Researcher: The site on this Kitasatospora anti-sigma factor antagonist poses a mixed chemical problem: a strand offers backbone hydrogen bonds, while a nearby helix and loop present greasy side chains among polar ones. A 78-residue minibinder has to suit both surfaces.

Target sequence: MIVCTGELDVHTAPHLDRQLGWALAIRPAPAILLVDLQEVSFMDSTGLNSLLTARREADRHGVLLALAHPGPQVTRLLELTGTAALFPLSPRPPRPQHPD

Starting binder: MEIRIRFDTVEQAVSYVRIVARRVVEEGGDLEDFEIVLIAEDGRIFHFPLREAEERVARLMRRYPRAFLSFRRRPRPR

Backbone model:
Amino acid sequence: MIVCTGELDVHTAPHLDRQLGWALAIRPAPAILLVDLQEVSFMDSTGLNSLLTARREADRHGVLLALAHPGPQVTRLLELTGTAALFPLSPRPPRPQHPD
Amino acid sequence: MEIRIRFDTVEQAVSYVRIVARRVVEEGGDLEDFEIVLIAEDGRIFHFPLREAEERVARLMRRYPRAFLSFRRRPRPR
């Protein structure tokens, strides 16, 4: 499970891209690579493109990339772009990490 | 932006650390400039240089199987 905190945009997407690429190379390969978005306050089209690219790469490795707990802003972006159906969503409850 | 990763097995966590260390070396980096932070579910935090991380993660994840790992650059050594 990969937990992201903060903003997913042009400035942060390269770090996310590296982390996703490293996670897809682990052995044994996970059946599901879960990206938890509960603590993501903002995502733009650059951040979304990183997730879409990672989804395609995961598929090539037989790995399912799923999203967990996208906040309202991220959910609206996924709906507006018509991409929500591309990502399985986890029904798991949010994790308490930082009670801000 | 912060990224933390939890694995299903200790083997996967060790594999991740090994991959990260290999990538740092392949790109010409120094393992001493980076660290792995292990964040236990009970809130305890362990950090160690990337050079030592594989052994440390293998040992600690048996006690803390739900821990998260984070990869980051260490503060400047001076």

How do they meet?

Modeller: The binder's first strand pairs with target Met1, Val3 and Thr5, and its first helix lies against target Trp22, Ala25, Ile26 and Pro28. All structures and outcomes here are computed predictions, not measurements. Each mutant edits the best binder so far, the reference, and is compared with it.

Researcher: Consider Y16R with I19L, both in the first helix. Do they raise, lower or preserve binding?

Modeller: They lower predicted binding sharply. In the reference, binder Tyr16 hydrogen-bonds to target Gln19, and both it and binder Ile19 rest on target Trp22 and Ile26. The mutant cannot be placed reliably on the target, and neither edit can be singled out.

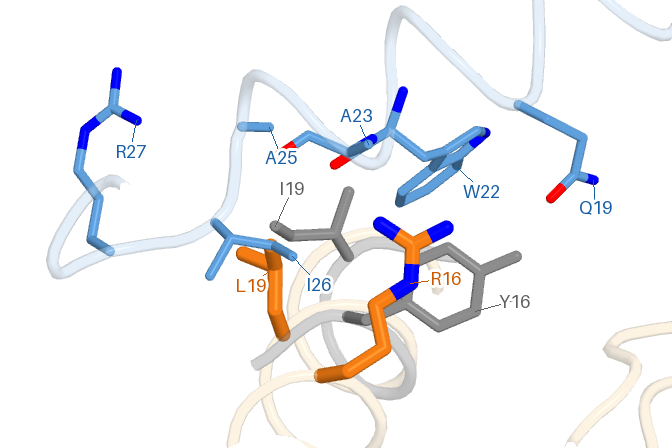
Y16R and I19L near target Gln19, Trp22 and Ile26, with old side chains gray, new ones orange and target residues blue. These views use one predicted model apiece and draw its polar contacts as dashes; the text counts only contacts that most of the models share.

Researcher: Is S15E with V20D, in the same helix, an improvement or a regression?

Modeller: A large predicted regression. Binder Glu15 loses serine's hydrogen bond to the target Arg27 backbone and only grazes target Ile26, while binder Glu11 and Gln12 stop packing against target Pro28. Binder Asp20 still meets target Trp22. Carboxylates may be costly against this nonpolar surface, though either edit could be responsible.

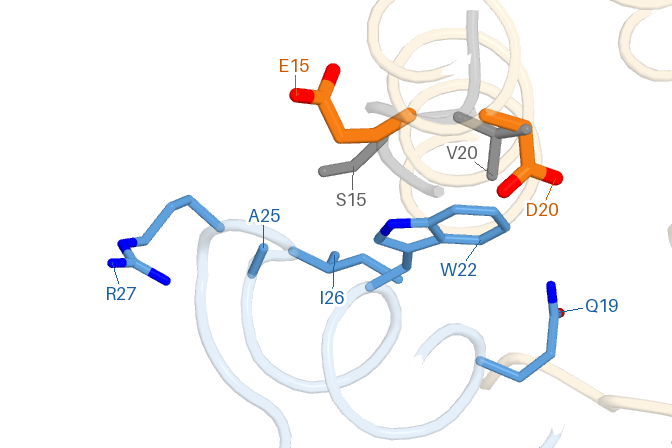
S15E and V20D near target Trp22, Ile26 and Arg27.

Researcher: Does the I19M mutant hold onto the target as well as before?

Modeller: No, it is predicted to hold less well. Isoleucine spans target Trp22, Ala25 and Ile26, whereas methionine keeps only the tryptophan. Binder Ser15 also loses its packing against target Ile26. A compact, branched side chain probably fits better than a long, flexible one.

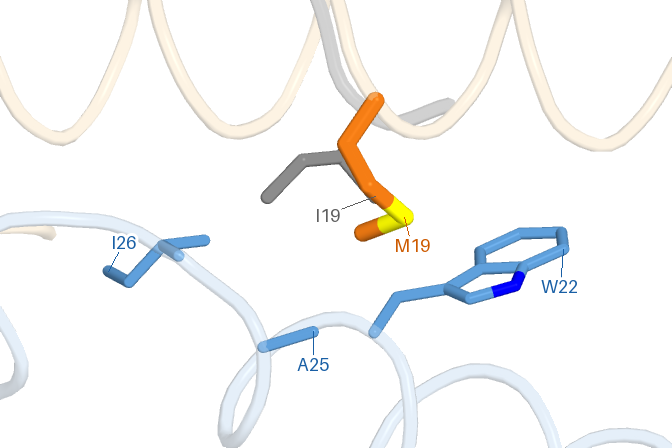
I19M beside target Trp22, Ala25 and Ile26.

Researcher: Does E27Y, farther along the helix, do anything to binding?

Modeller: Not really, it is neutral in the predictions. The glutamate has no stable partner in this reference, and tyrosine merely brushes target Arg18 and Trp22. A salt bridge appears between binder Arg4 and target Glu39, without a net gain.

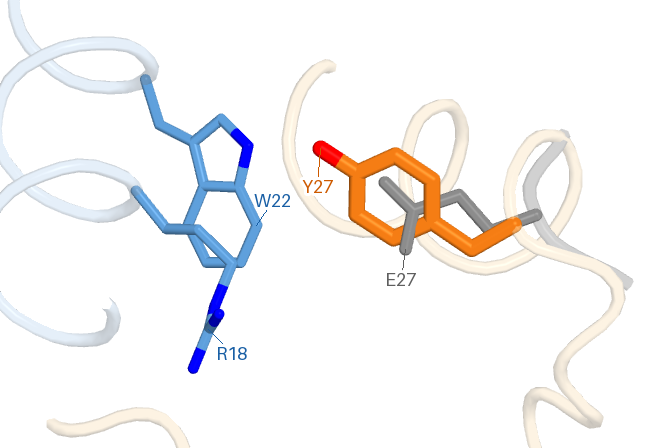
E27Y beside target Arg18 and Trp22.

Researcher: True or false: Y16M would boost affinity.

Modeller: False; predicted affinity stays level. Methionine gives up the hydrogen bond to target Gln19 but keeps target Trp22 and Ile26 and adds Ala23. Binder Phe7 and Phe71 lose their contacts. Nonpolar coverage here seems to matter more than the hydroxyl.

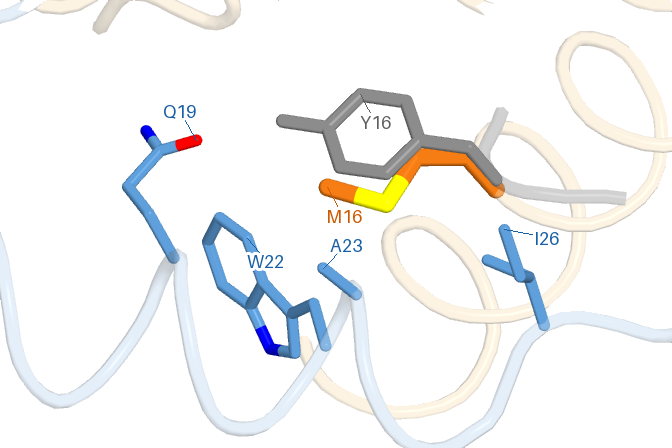
Y16M among target Gln19, Trp22, Ala23 and Ile26.

Researcher: Choose one label for V20L: beneficial, detrimental or neutral.

Modeller: Detrimental, as modelled. Both side chains lean on target Trp22, so the contacts alone don't explain it. Leucine may be too bulky beside the ring.

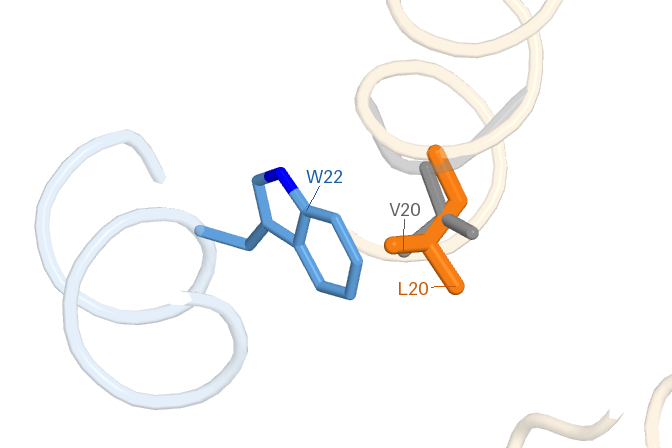
V20L beside target Trp22.

Researcher: Consider R23S, a helical turn onward. Does it raise, lower or preserve binding?

Modeller: It raises predicted binding. Arginine simply lies against target Trp22, while serine keeps that contact and adds a hydrogen bond. Its small hydroxyl can plausibly accept from the indole NH, which arginine's side chain cannot. This mutant becomes the reference.

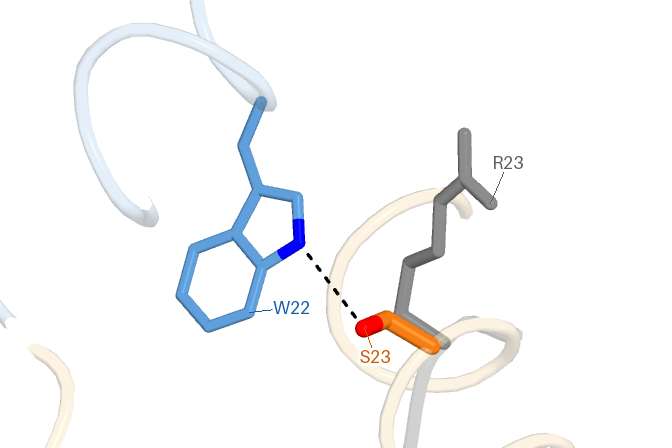
R23S beside target Trp22.

Researcher: Is E11Q in the first helix, with F71L in the fourth strand, an improvement or a regression?

Modeller: Neither; it is predicted to perform on par. Binder Gln11 still meets target Pro28, and binder Leu71 still meets target Trp22. Neither the charge nor the aromatic ring appears essential.

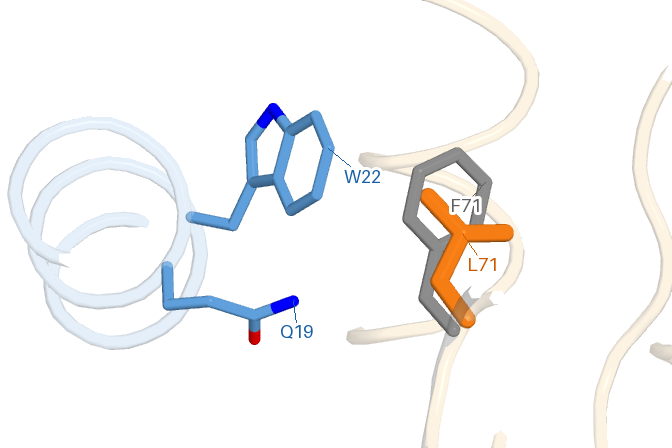
F71L near target Gln19 and Trp22.

Researcher: Does the I19V mutant hold on as well as the reference?

Modeller: Yes, just as well, by prediction. Valine no longer reaches target Ile26 but retains Trp22 and Ala25. Unlike methionine, it shares isoleucine's branching near the backbone, which may preserve the fit.

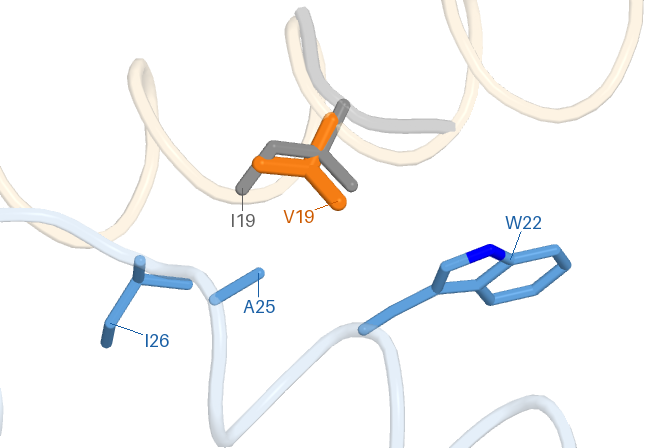
I19V beside target Trp22, Ala25 and Ile26.

Researcher: Does E2V in the first strand, together with E11Q, change binding at all?

Modeller: Not really, the computed effect is neutral. Binder Val2 keeps the main-chain hydrogen bond to target Thr5, which needs no particular side chain. Binder position 11 goes from resting on target Pro28 to skimming it and Arg27.

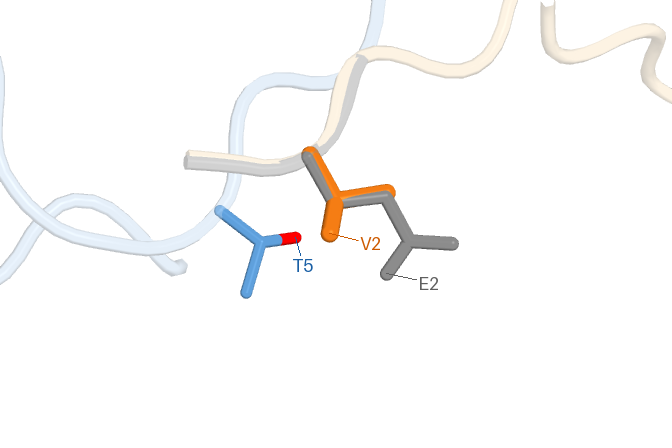
E2V beside target Thr5.

Researcher: True or false: Y16R alone would boost affinity.

Modeller: False; predicted affinity falls steeply. Where tyrosine engages target Gln19, Trp22 and Ile26, arginine leaves no dependable bound arrangement. This edit is therefore damaging without I19L, probably because it brings charge into a largely nonpolar contact.

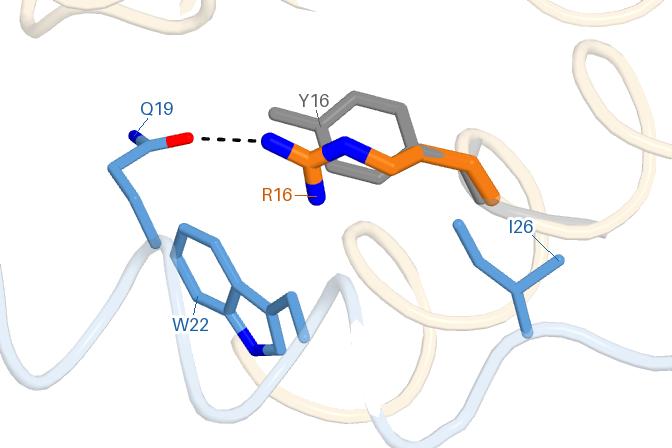
Y16R near target Gln19, Trp22 and Ile26.

Researcher: Choose one label for E2R with V20A: beneficial, detrimental or neutral.

Modeller: Beneficial, as predicted binding goes. Binder Arg2 keeps the backbone bond to target Thr5 and now also packs against it. Binder Ala20 still touches target Trp22, though binder Tyr16 loses target Ile26. Extra strand contact or reduced crowding could explain the gain. Both edits join R23S in the reference.

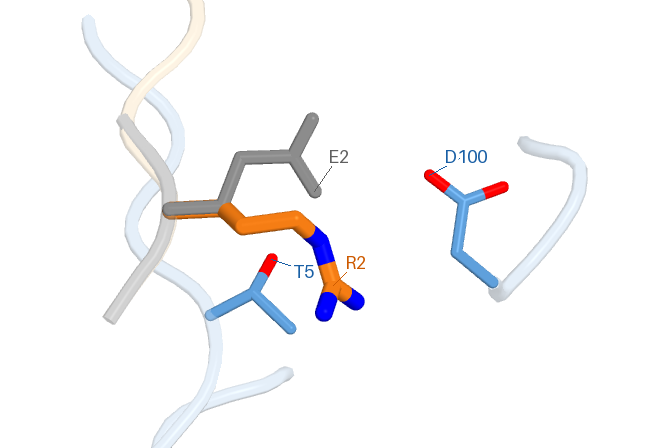
E2R with target Thr5 and Asp100.

Researcher: Consider I5N in the first strand with P77N in the tail. Do they raise, lower or preserve binding?

Modeller: They raise modelled binding. Binder position 5 trades packing against target Ile2 for a hydrogen bond to target Gln19, a natural partner for an amide. Binder Met1 gains target His15, although binder Arg6 and Arg66 come near the similarly charged target Arg92. Position 77 makes no lasting contact either way, so I5N is the likelier cause, but it is not isolated. Both edits enter the reference.

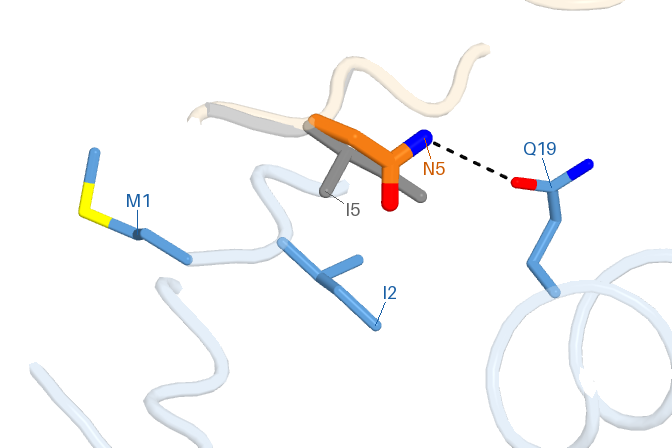
I5N near target Met1, Ile2 and Gln19.

Researcher: Is Y16N with A20R an improvement or a regression?

Modeller: A large regression in the predictions. Binder Asn16 touches only target Ile26, giving up Gln19 and Trp22. Binder Arg20 bonds to that glutamine and lies against the tryptophan, but binder Ser23 loses its hydrogen bond. A new contact between binder Ile3 and target Cys4 does not compensate. Lost nonpolar cover and crowding may both contribute.

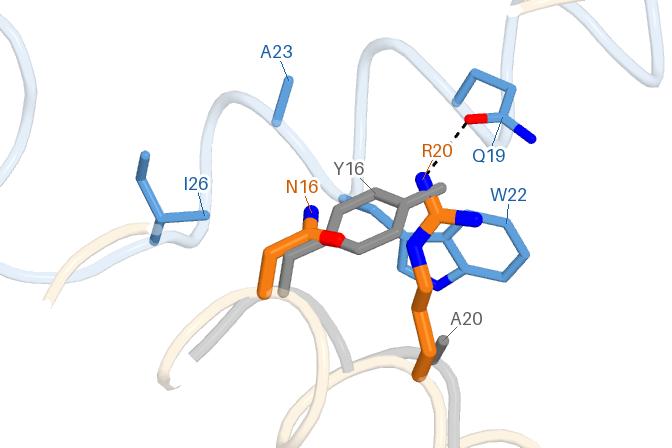
Y16N and A20R near target Gln19, Trp22 and Ile26.

Researcher: With E11K and I19M, does the binder hold on as well as before?

Modeller: No, its expected hold is weaker. Binder Met19 keeps target Trp22 and Ala25 but again misses Ile26. Binder Lys11 only grazes target Arg27 and Pro28, where glutamate sits against the proline. This agrees with I19M alone, though lysine's share is unknown.

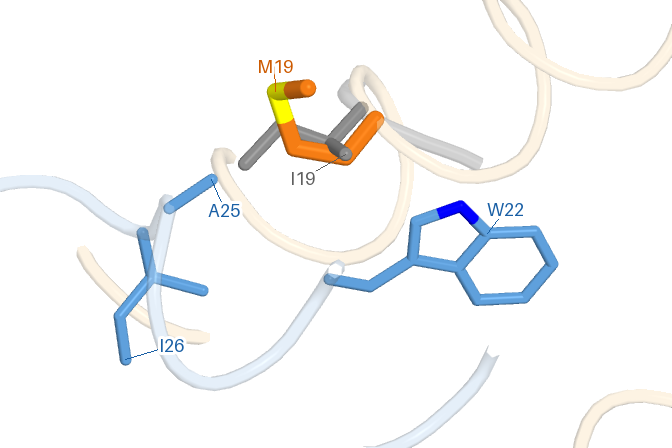
I19M near target Trp22, Ala25 and Ile26.

Researcher: Does R2Y do anything to binding?

Modeller: Not really, it is predicted to be neutral. Tyrosine retains the backbone bond to target Thr5 without arginine's packing, and binder Arg66 is no longer close to target Arg92. That hints that V20A matters more than E2R in their joint gain, without proving it.

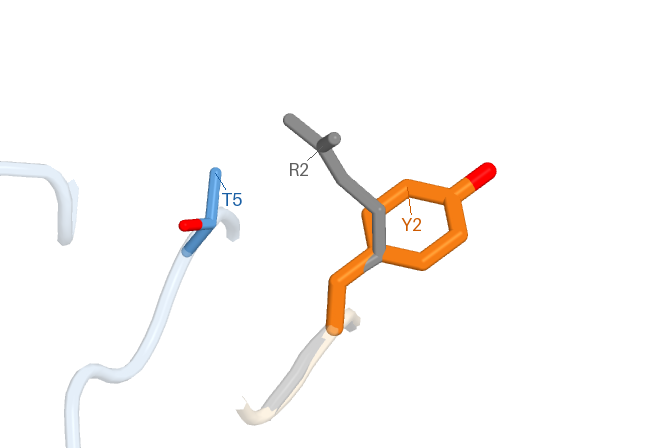
R2Y beside target Thr5.

Researcher: True or false: R4A in the first strand, with S15K, would boost affinity.

Modeller: False; computed affinity goes down. Binder Ala4 keeps the backbone bond to target Val3 but loses arginine's packing there and its salt bridge to target Glu39. Binder Lys15 retains serine's contacts, yet binder Gln12 loses both its hydrogen bond and its packing with target Pro28. Either edit's effects could outweigh the relief of like charges near target Arg92 and Arg95.

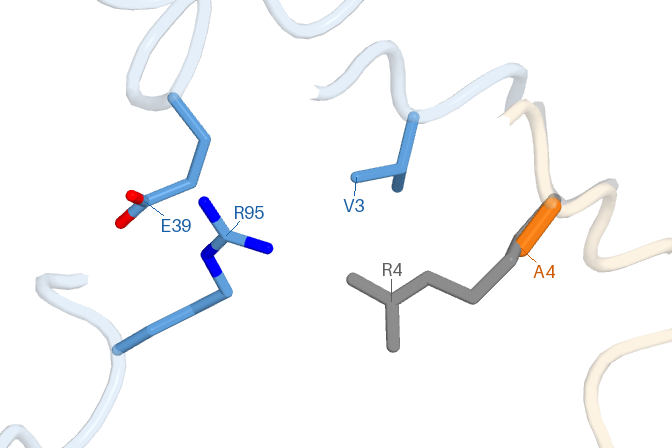
R4A near target Val3, Glu39 and Arg95.

Researcher: Which design is best overall?

Modeller: The one carrying E2R, I5N, V20A, R23S and P77N. It is predicted to bind far better than the start, with a confidently modelled interface.

Final binder: MRIRNRFDTVEQAVSYVRIAARSVVEEGGDLEDFEIVLIAEDGRIFHFPLREAEERVARLMRRYPRAFLSFRRRPRNR

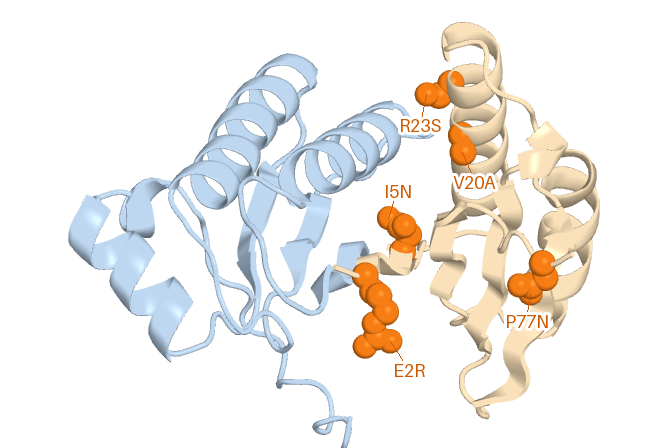
The final complex, with the target pale blue, the binder pale orange and side chains that differ from the start as orange spheres.

Researcher: What does this target want from a binder?

Modeller: The predictions favor a paired strand plus a helix fitted closely around target Trp22. On the strand, binder positions 2, 4 and 6 supply backbone hydrogen bonds, and position 2 accepts varied side chains. Binder Arg4 facing target Glu39 and binder Asn5 facing target Gln19 look useful, though that evidence comes from paired edits.

On the binder's helix, they favor a sizeable, mostly nonpolar residue at 16, such as tyrosine or methionine, and branched isoleucine or valine at 19. Position 20 appears best kept small, and serine at 23 offers target Trp22 a hydrogen bond. Binder Gln12 and Ser15 hold the backbone of the target's loop, while positions 11, 27 and 71 show some latitude.

They disfavor arginine at 16, methionine at 19 and leucine at 20. Less certainly, because the edits come in pairs, they also argue against asparagine at 16 and charged side chains at 15 or 20.